Q: The starting design is an antibody Fv against a rhodanese domain-containing protein from an unclassified Helicobacter, possibly just one domain of that protein.

Target: MNKNTSPRAVNPKDLKKMIDNCILIDVRNKGYFLIDHLKDSINVESAKRIGYIAQENKDKKILLYCHSGTTAKNISDELANSGIDNVYYVNGSFSEIVKADVEIIYYNQEK

Starting Fv: VH: QVQLQQSGPELEKPGASVKISCKASGYTFTGFIMNWVKQSHGKSLEWIGLIIILFDYASYNQKFRGKATLTVDKSSSTAYMDLLSLTSEDSAVYFCARLNTRTLDFDYWGSGTPVTVSS VL: DIELTQSPAIMSASPGEKVTMTCSASSSVYNLHWYQQKSGTSPKRWIYDTSKLASGVPGRFSGSGSGNSYSLTISSVEAEDDATYYCQQTYGFPWTFGSGTKVEIK

This is the structural model for those sequences.
């Protein structure tokens, strides 16, 4: 029942090669999204709304991320338990995402 | 030199409102995020909220929703906080503080504005 | 809300003593910050991102920790260190502060 590895878990190290083929969702509070986020991601906090996005995009992978990976995992698991299985999550922290050679959009405090 | 100059002390009656200003200088105002902090009895620090200036987007500690309103005037590089329906529990020193967006700490603090609400 | 518990609330130290204060979070946080406040003044940026010293902070100060347990250490206190030190988390909204550790130099 409880497994170390989920088929929907994405290692931060694999992120760079995956992000161009996914719909990227930041599940953090909007304030954090506006401060920094993965390029081309959208901010959606509601598991229900993420489920609708996933159902309307069945031919694509939905990739969730958050601060620690825990909220993203819980949402992915919740949706999979309800039959929505194209919702993946980054199994790692936002710090690890920043280190994964991917583009981060920052609120620019200097030129 | 980064400076955050706050308006002077306020003395008000219960039920009144007050507007506190925080004038920024020495940096590009719209490139940063302003925070407000309440300090009661010279001890407890409470985060009130932040305003992301370029987007005119405020996010509040739930405790202060309906009490505090955060606004900015970009042309004068000034952030404002309105406190509504004052009670004696609002008596405190209020600080503005600039967020460092990479480290998410407050790198500069304003001079502080004492607010006293008479009972 | 993530509660930060600082300990001790008040401490006395003689010049030259090593002082350690703690900040304990009610749930795991990623990074933690410290501010110094002297009586009648504004808080100052002191230690940020767990262990990084702000500009002008003496080298006798250090910060450490991870998860839900963090500390600030002064290796050999001096009279000018008489102040209140507050920890802060900015990992989860609402952002919160500890109640402070007041250091009194005798």
């Amino acid at each position: 029942m409880n497994k170390n590895t989920s088929p929907r878990a994405v290692n931060p190290k694999d992120l760079k090669k995956m992000i161009d083929n996914c719909i990227l969702i930041d599940v953090r509070n909007k304030g954090y999204f506006l401060i920094d986020h993965l390029k081309d991601s959208i901010n959606v906090e509601s598991a229900k709304r993420i489920g609708y996005i996933a159902q309307e995009n069945k031919d694509k992978k939905i990739l969730l991320y958050c601060h620690s990976g825990t909220t993203a995992k819980n949402i992915s698991d919740e949706l999979a338990n309800s039959g929505i299985d194209n919702v993946y999550y980054v199994n790692g922290s936002f710090s690890e995402i920043v280190k994964a050679d991917v583009e981060i959009i920052y609120y620019n405090q200097e030129k | 030199q980064v400076q955050l100059q706050q308006s002077g002390p306020e003395l008000e009656k219960p039920g009144a409102s007050v507007k506190i200003s925080c004038k920024a200088s020495g940096y590009t105002f719209t490139g940063f995020i302003m925070n407000w902090v309440k300090q009661s009895h010279g001890k407890s620090l409470e985060w009130i909220g932040l305003i992301i200036i370029l987007f005119d987007y405020a996010s509040y500690n739930q405790k202060f929703r309906g009490k505090a309103t955060l606004t900015v005037d970009k042309s004068s590089s000034t952030a404002y906080m309105d406190l509504l329906s004052l009670t004696s529990e609002d008596s405190a020193v209020y600080f503005c503080a600039r967020l460092n967006t990479r480290t998410l700490d407050f790198d500069y603090w304003g001079s502080g504005t004492p607010v006293t609400v008479s009972s | 809300d993530i509660e930060l518990t600082q300990s001790p609330a008040i401490m006395s130290a003689s010049p030259g003593e090593k002082v350690t204060m703690t900040c304990s979070a009610s749930s795991s946080v990623y990074n933690l910050h410290w501010y110094q406040q002297k009586s009648g003044t504004s808080p100052k940026r002191w230690i940020y991102d767990t262990s990084k010293l702000a500009s002008g902070v003496p080298g006798r100060f250090s910060g450490s920790g991870s998860g839900n347990s963090y500390s600030l250490t002064i290796s050999s206190v001096e009279a000018e260190d008489d102040a209140t030190y507050y920890c802060q988390q900015t990992y989860g909204f609402p952002w919160t502060f500890g109640s402070g550790t007041k250091v009194e130099i005798k």

H: and L: mark the binder's heavy and light chains, numbered sequentially, and unprefixed residues are the target's. How does the design sit?

A: Every structure here, and every verdict on binding, is computed rather than measured. The heavy-chain loops cover the target's helical Leu34 and Ile35 and the stretch from Tyr106 to Glu110, with several residues gathered around Tyr107. CDR-L3 hydrogen-bonds to Tyr32 and His67.

Q: With this design as the current lead, what comes of H:Tyr57 to Phe plus L:Thr90 to Arg?

A: Predicted affinity falls. H:Phe57 rests against Lys30 and Leu34 as the tyrosine does, and L:Arg90 keeps the backbone hydrogen bond to Tyr32. These unchanged contacts don't reveal whether the missing hydroxyl or the bulky new charge is responsible.

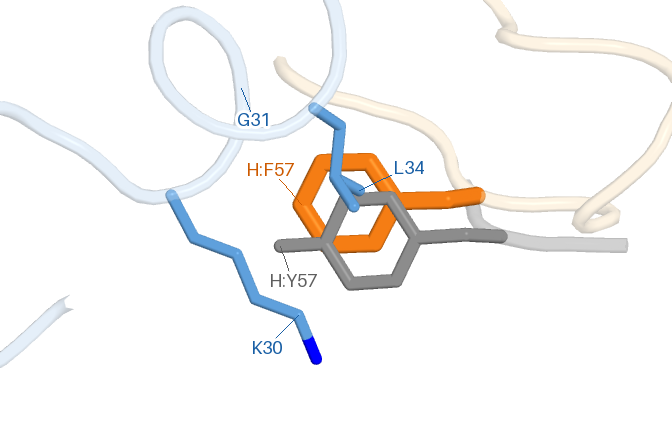
H:Tyr57 to Phe beside Lys30, Gly31 and Leu34, with the old side chain gray, the new one orange and target residues blue. In every panel, a dashed line is a polar contact in that particular model; only those that persist from model to model count as bonds in the text.

Q: What about H:Phe55 to Leu with L:Tyr30 to Gly?

A: Predicted binding is about the same, so the current lead stays. In CDR-H2, H:Phe55 lies against Leu34 and Tyr107, while the smaller leucine keeps only Leu34. Position L:30 has no stable contact either way.

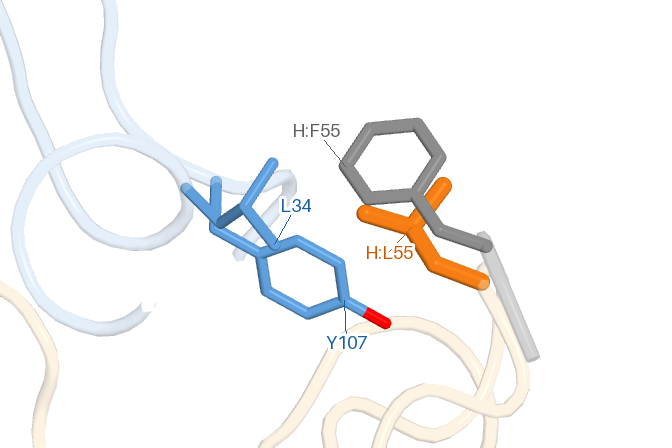
H:Phe55 to Leu, shown with Leu34 and Tyr107.

Q: And H:Ile52 to Phe, H:Asn100 to Gln and H:Leu104 to Phe together?

A: Computed binding holds level, and the edits are set aside. H:Phe52 adds Gly31 and Ile35 to the isoleucine's contacts with Leu34 and Tyr107. H:Gln100 turns a glancing contact with Gln109 into a hydrogen bond, and H:Phe104 covers Tyr32 and Ile35 as the leucine does. However, H:Ile33 loses Ile35, so gains and losses may cancel.

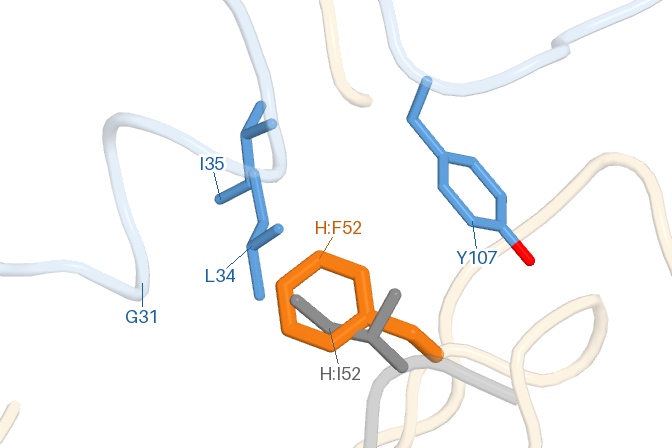
H:Ile52 to Phe among Gly31, Leu34, Ile35 and Tyr107.

Q: How does a variant with H:Phe32 to Trp and H:Thr101 to Met fare?

A: Predicted binding is far weaker. In the current lead, H:Phe32 makes a backbone hydrogen bond to Tyr107 and leans on Gln109 and Glu110, while H:Thr101 hydrogen-bonds to Gln109. The variant cannot be placed reliably on the target, so its contacts are unknown. Two larger side chains may crowd this region.

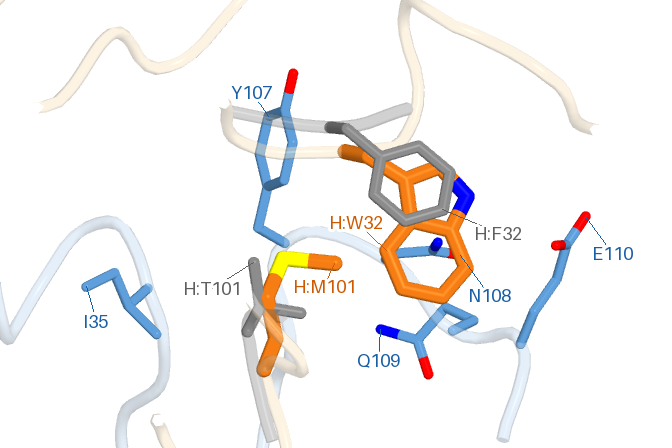
H:Thr101 to Met and H:Phe32 to Trp, with Ile35 and Tyr107 through Glu110.

Q: What does H:Arg102 to Ile do alone?

A: It is expected to reduce affinity. This CDR-H3 arginine lies against Tyr106, on a target strand, whereas isoleucine finds no lasting partner. Arginine's long chain and flat charged tip suit an aromatic ring, and the shorter, branched residue probably cannot reach.

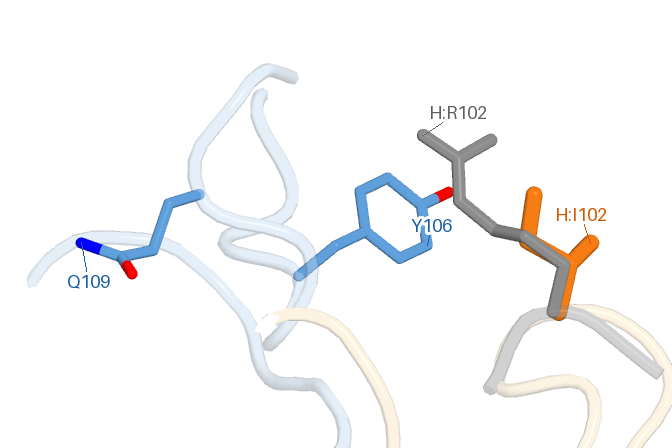
H:Arg102 to Ile, shown with Tyr106 and Gln109.

Q: What happens with H:Thr28 to Asp, H:Ile52 to Phe and H:Ile53 to Pro?

A: Computed binding goes up, and this variant becomes the current lead. H:Phe52 again spans Gly31, Leu34, Ile35 and Tyr107. Position H:53 only grazes Tyr107 before and after, H:28 has no stable contact, and H:Phe32 loses its backbone bond to Tyr107. The ring's broader coverage is a plausible cause, but it brought no net gain with its earlier companions, and nothing here isolates it.

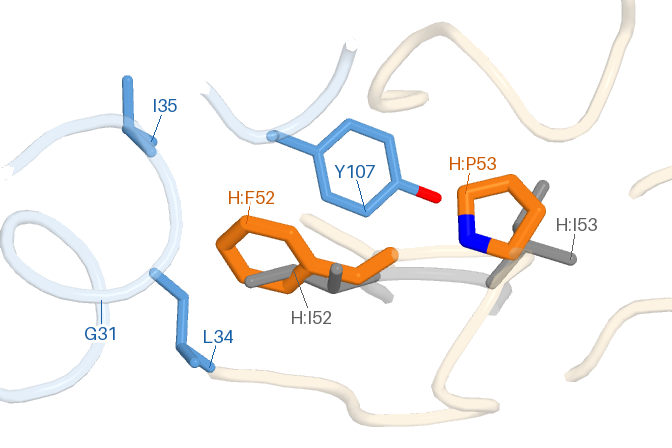
H:Ile52 to Phe and H:Ile53 to Pro near Gly31, Leu34, Ile35 and Tyr107.

Q: From there, what about H:Leu99 to Phe with H:Asn100 to Val?

A: Predicted affinity rises, so both edits join the current lead. Where the CDR-H3 leucine only brushes Ile35, H:Phe99 settles against it. H:Leu104 gives up its packing on Ile35, H:Phe32 gains contact with Glu110, and H:100 stays clear of the target. A larger hydrophobic face may suit Ile35, though the valine could also help by shaping the loop.

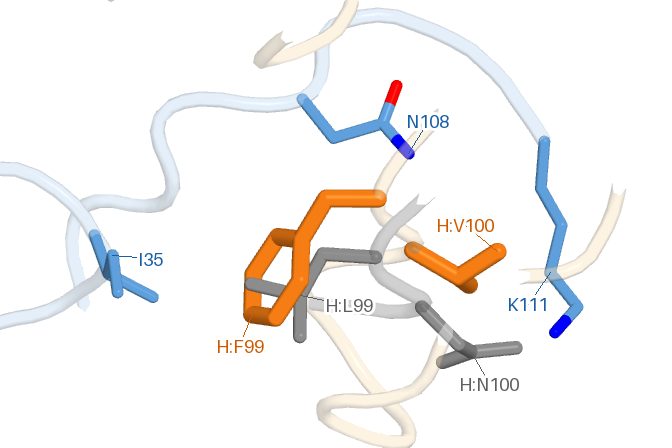
H:Leu99 to Phe and H:Asn100 to Val, with Ile35, Asn108 and Lys111.

Q: How does reversing a charge, H:Asp28 to Lys, turn out?

A: Predicted affinity is essentially unchanged, and the aspartate stays. It only skims Glu110, while lysine lies against that residue. Opposite charges might seem attractive, but no salt bridge appears, and water may screen this edge of the interface.

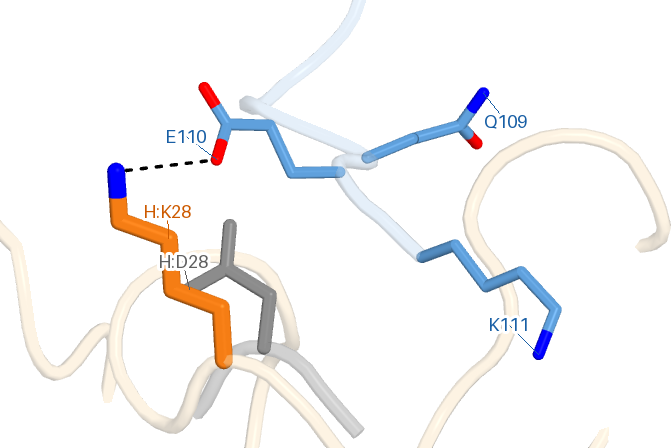
H:Asp28 to Lys beside Gln109, Glu110 and Lys111.

Q: And H:Gly31 to Arg, H:Phe32 to Trp and H:Thr101 to Leu?

A: Computed binding goes down. Unlike the glycine, which hardly meets the target, H:Arg31 hydrogen-bonds to Asn108 and forms a salt bridge with Glu110. But H:Trp32 loses the phenylalanine's packing on Glu110, only brushing Tyr107 and Asn108, and H:101 trades Ile35 for Tyr106. The new polar bonds apparently fail to repay the rearranged packing.

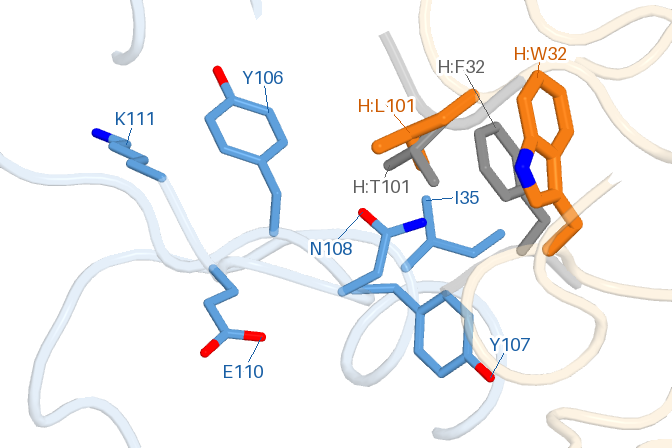
H:Thr101 to Leu and H:Phe32 to Trp, with Ile35, Tyr106, Tyr107, Asn108 and Glu110.

Q: What follows from H:Ile33 to Thr, H:Tyr57 to Ile and H:Val100 to Ile?

A: Predicted affinity falls sharply. H:Ile57 keeps Leu34 but loses the tyrosine's contact with Lys30. H:Thr33 still meets Tyr107, though with a smaller, more polar side chain, and H:100 remains off the target. Thinner hydrophobic coverage could contribute, but so small a change in contacts hardly explains the size of the drop.

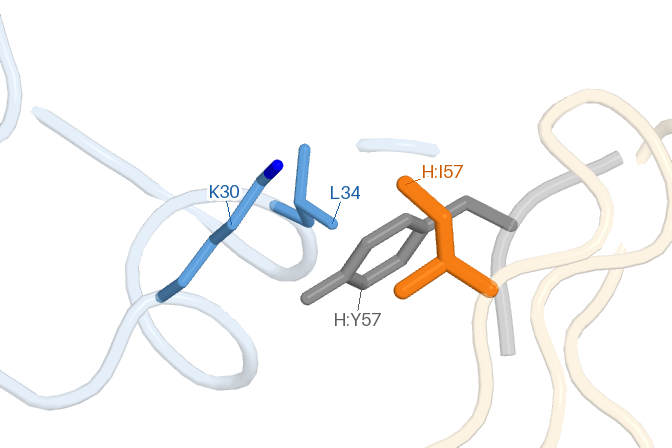
H:Tyr57 to Ile, shown with Lys30 and Leu34.

Q: Suppose H:Phe52 to Ile and H:Pro53 to Ile restore the starting residues, alongside L:Asn31 to Tyr?

A: Predicted binding is weaker. H:Ile52 keeps Leu34 and Tyr107 but gives up Gly31 and Ile35, and H:Phe32 comes off Glu110. H:Ile53 gains a backbone hydrogen bond to Tyr107, while L:Tyr31 just reaches Phe94 and Ser95, which the asparagine does not. Those additions seem not to offset the lost packing.

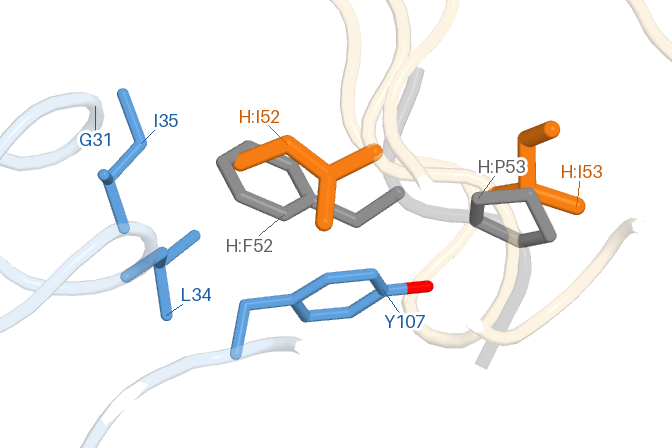
H:Phe52 to Ile and H:Pro53 to Ile near Gly31, Leu34, Ile35 and Tyr107.

Q: And H:Phe52 to Leu by itself?

A: Computed binding goes down. Leucine, like isoleucine, reaches Leu34 and Tyr107 but misses Gly31 and Ile35. H:Phe32 also loses Glu110, and L:Thr90 and L:Trp95 lose hydrogen bonds to Tyr32. This single edit suggests that hydrophobicity alone is not enough at H:52. The broad ring probably fills the space beside Gly31, which has no side chain.

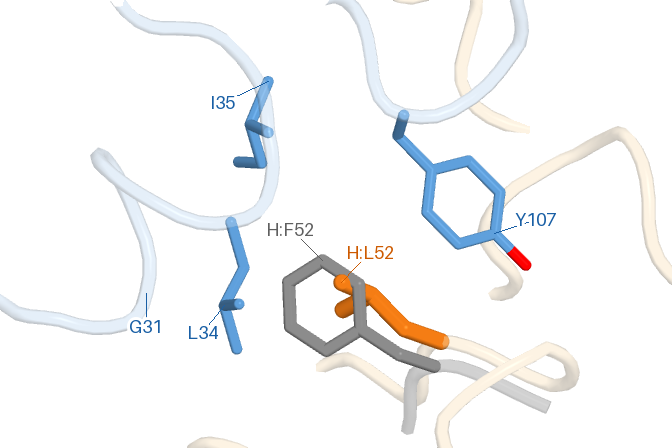
H:Phe52 to Leu among Gly31, Leu34, Ile35 and Tyr107.

Q: What is the effect of H:Phe32 to Glu?

A: The edit is expected to reduce affinity. The CDR-H1 ring rests on Glu110, whereas glutamate loses that contact and only grazes Tyr107. Removing aromatic surface and adding a negative charge near an acidic residue could both be costly.

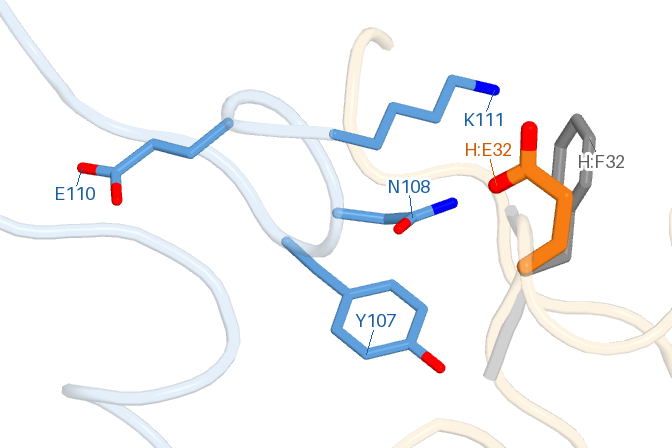
H:Phe32 to Glu, with Tyr107, Asn108, Glu110 and Lys111.

Q: How about H:Gly31 to Thr, H:Phe55 to Leu and L:Trp95 to Val?

A: Predicted affinity falls. L:Val95 loses the tryptophan's hydrogen bond to Tyr32 and its packing on Ile35. H:Thr31, like glycine, only skims the target around Tyr107 and Asn108, and H:Leu55 retains Leu34 and Tyr107. Elsewhere H:Phe99 leaves Ile35 as H:Leu104 returns to it, H:Phe32 loses Glu110 and L:Phe93 loses Asn29. Valine may be too small to support the neighbouring loops, but the edits can't be separated.

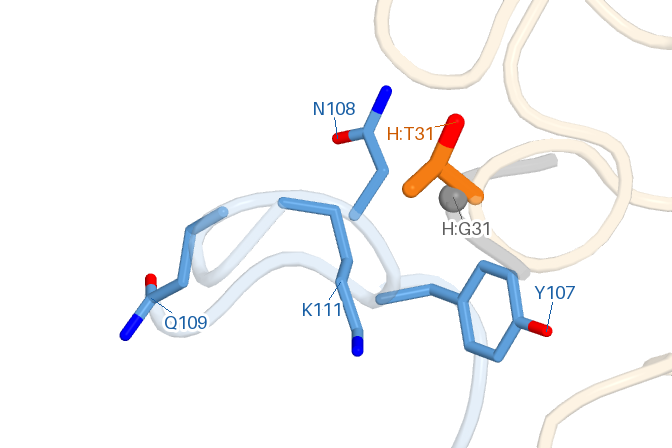
H:Gly31 to Thr beside Tyr107, Asn108, Gln109 and Lys111.

Q: What does L:Trp95 to Tyr give on its own?

A: Predicted binding is stronger, making this the current lead. Yet the tyrosine lacks the tryptophan's hydrogen bond to Tyr32 and only brushes Ile35. L:Thr90, L:Tyr91 and L:Gly92 lose their backbone bonds to Tyr32 as well. The contacts don't explain the gain; perhaps a smaller aromatic ring lets CDR-L3 settle more comfortably.

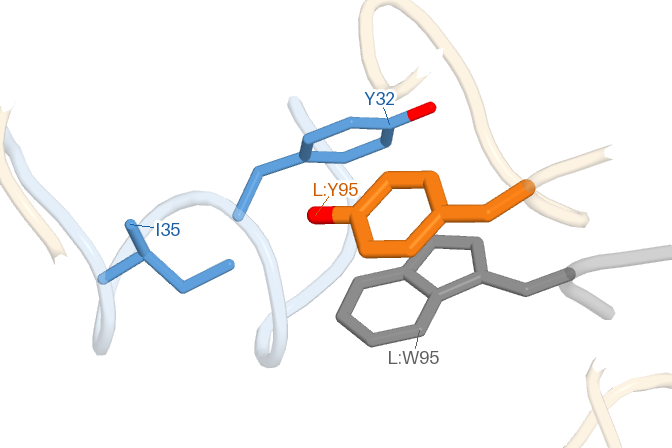
L:Trp95 to Tyr, shown with Tyr32 and Ile35.

Q: And L:Tyr30 to Ser with L:Tyr91 to Phe?

A: Computed binding stays about level, and neither edit is kept. L:Phe91 preserves both the packing and the backbone hydrogen bond with His67, so the hydroxyl looks dispensable. In CDR-L1, L:Tyr30 now lies against Ser95, and serine nearly loses that contact at no evident cost.

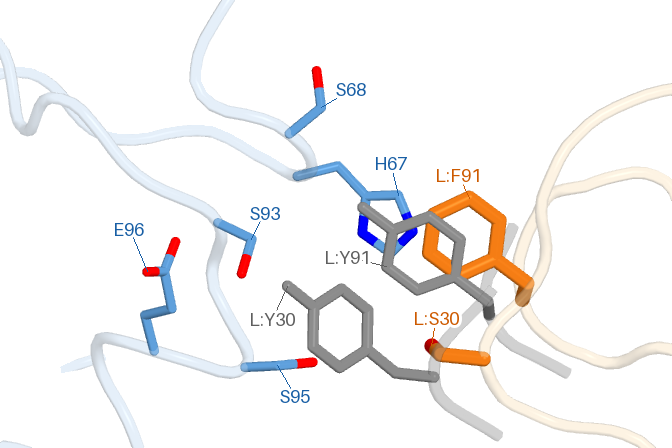
L:Tyr91 to Phe and L:Tyr30 to Ser near His67, Ser68, Ser93, Ser95 and Glu96.

Q: What about H:Leu104 to Met?

A: It is expected to leave affinity much the same, so leucine remains. The flexible methionine lies against Ile35, which leucine now scarcely reaches, and H:Ile33 regains contact there too. With Ile35 already well covered, more packing may add little.

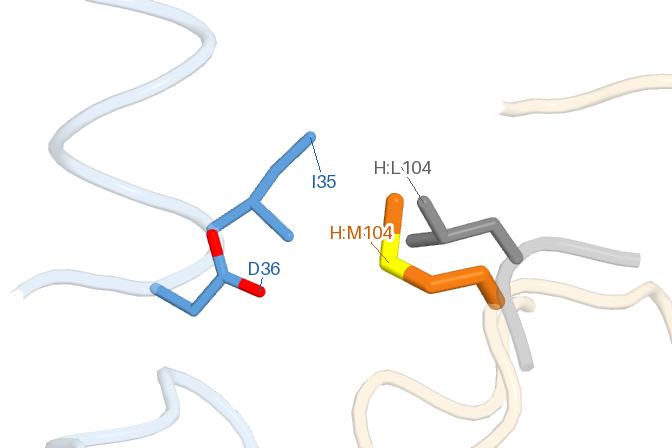
H:Leu104 to Met beside Ile35 and Asp36.

Q: How does H:Tyr57 to Arg fare?

A: Predicted binding is weaker. Arginine still lies along Lys30 and Leu34, but brings its positive charge close to the lysine's, so repulsion is a likely cause. H:Thr101 also loses a contact it has with Tyr106 in the current lead.

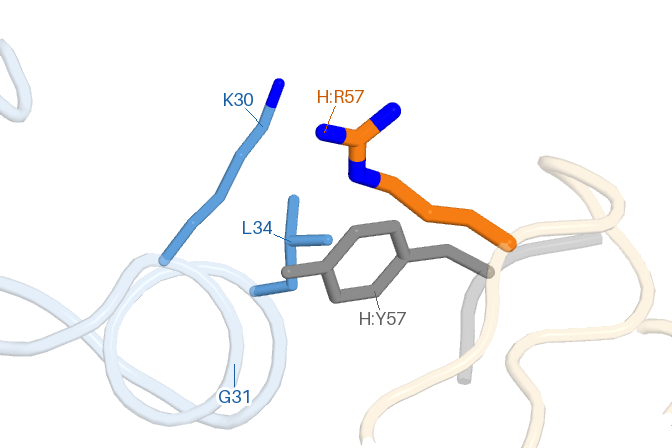
H:Tyr57 to Arg, with Lys30, Gly31 and Leu34.

Q: Which design comes out best overall?

A: The current lead, whose predicted binding is far stronger than the starting design's and whose interface is modelled with confidence. It carries H:Thr28 to Asp, H:Ile52 to Phe, H:Ile53 to Pro, H:Leu99 to Phe, H:Asn100 to Val and L:Trp95 to Tyr.

Final Fv: VH: QVQLQQSGPELEKPGASVKISCKASGYDFTGFIMNWVKQSHGKSLEWIGLIFPLFDYASYNQKFRGKATLTVDKSSSTAYMDLLSLTSEDSAVYFCARFVTRTLDFDYWGSGTPVTVSS VL: DIELTQSPAIMSASPGEKVTMTCSASSSVYNLHWYQQKSGTSPKRWIYDTSKLASGVPGRFSGSGSGNSYSLTISSVEAEDDATYYCQQTYGFPYTFGSGTKVEIK

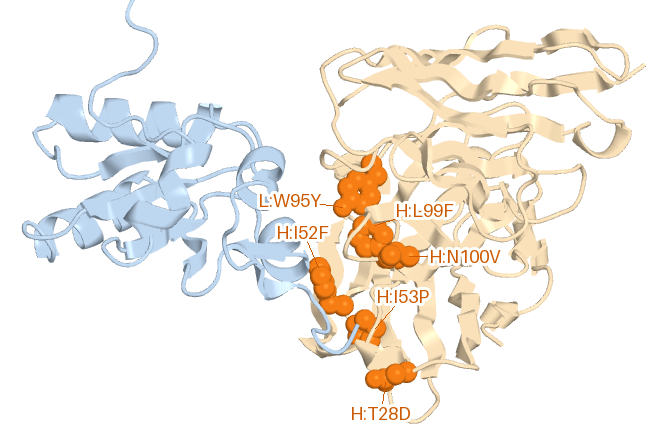
The whole final complex, with the target pale blue, the binder pale orange and side chains that differ from the start as orange spheres.

Q: What does this target want from a binder?

A: The predictions favor aromatic and hydrophobic coverage of the Lys30 to Ile35 helix and of Tyr107. The clearest case is phenylalanine at H:52, bridging the two. Around it, H:Ile33, H:Leu54 and H:Phe55 meet Tyr107, H:Tyr57 covers Lys30 and Leu34, and H:Phe99 and H:Thr101 meet Ile35. The long H:Arg102 reaches Tyr106. On the light chain, L:Phe93 covers Gly31, Tyr32 and Ile35, a ring at L:91 meets His67, and tyrosine is preferred to tryptophan at L:95. Positions H:28, H:104 and L:30 look tolerant.

The predictions argue against aliphatic replacements at H:52, isoleucine at H:102, a positive charge beside Lys30 at H:57, and glutamate at H:32. Enlarging H:32 and H:101 together is also disfavored. Extra hydrogen bonds or salt bridges are no guarantee of better predicted affinity, especially where they disturb existing packing.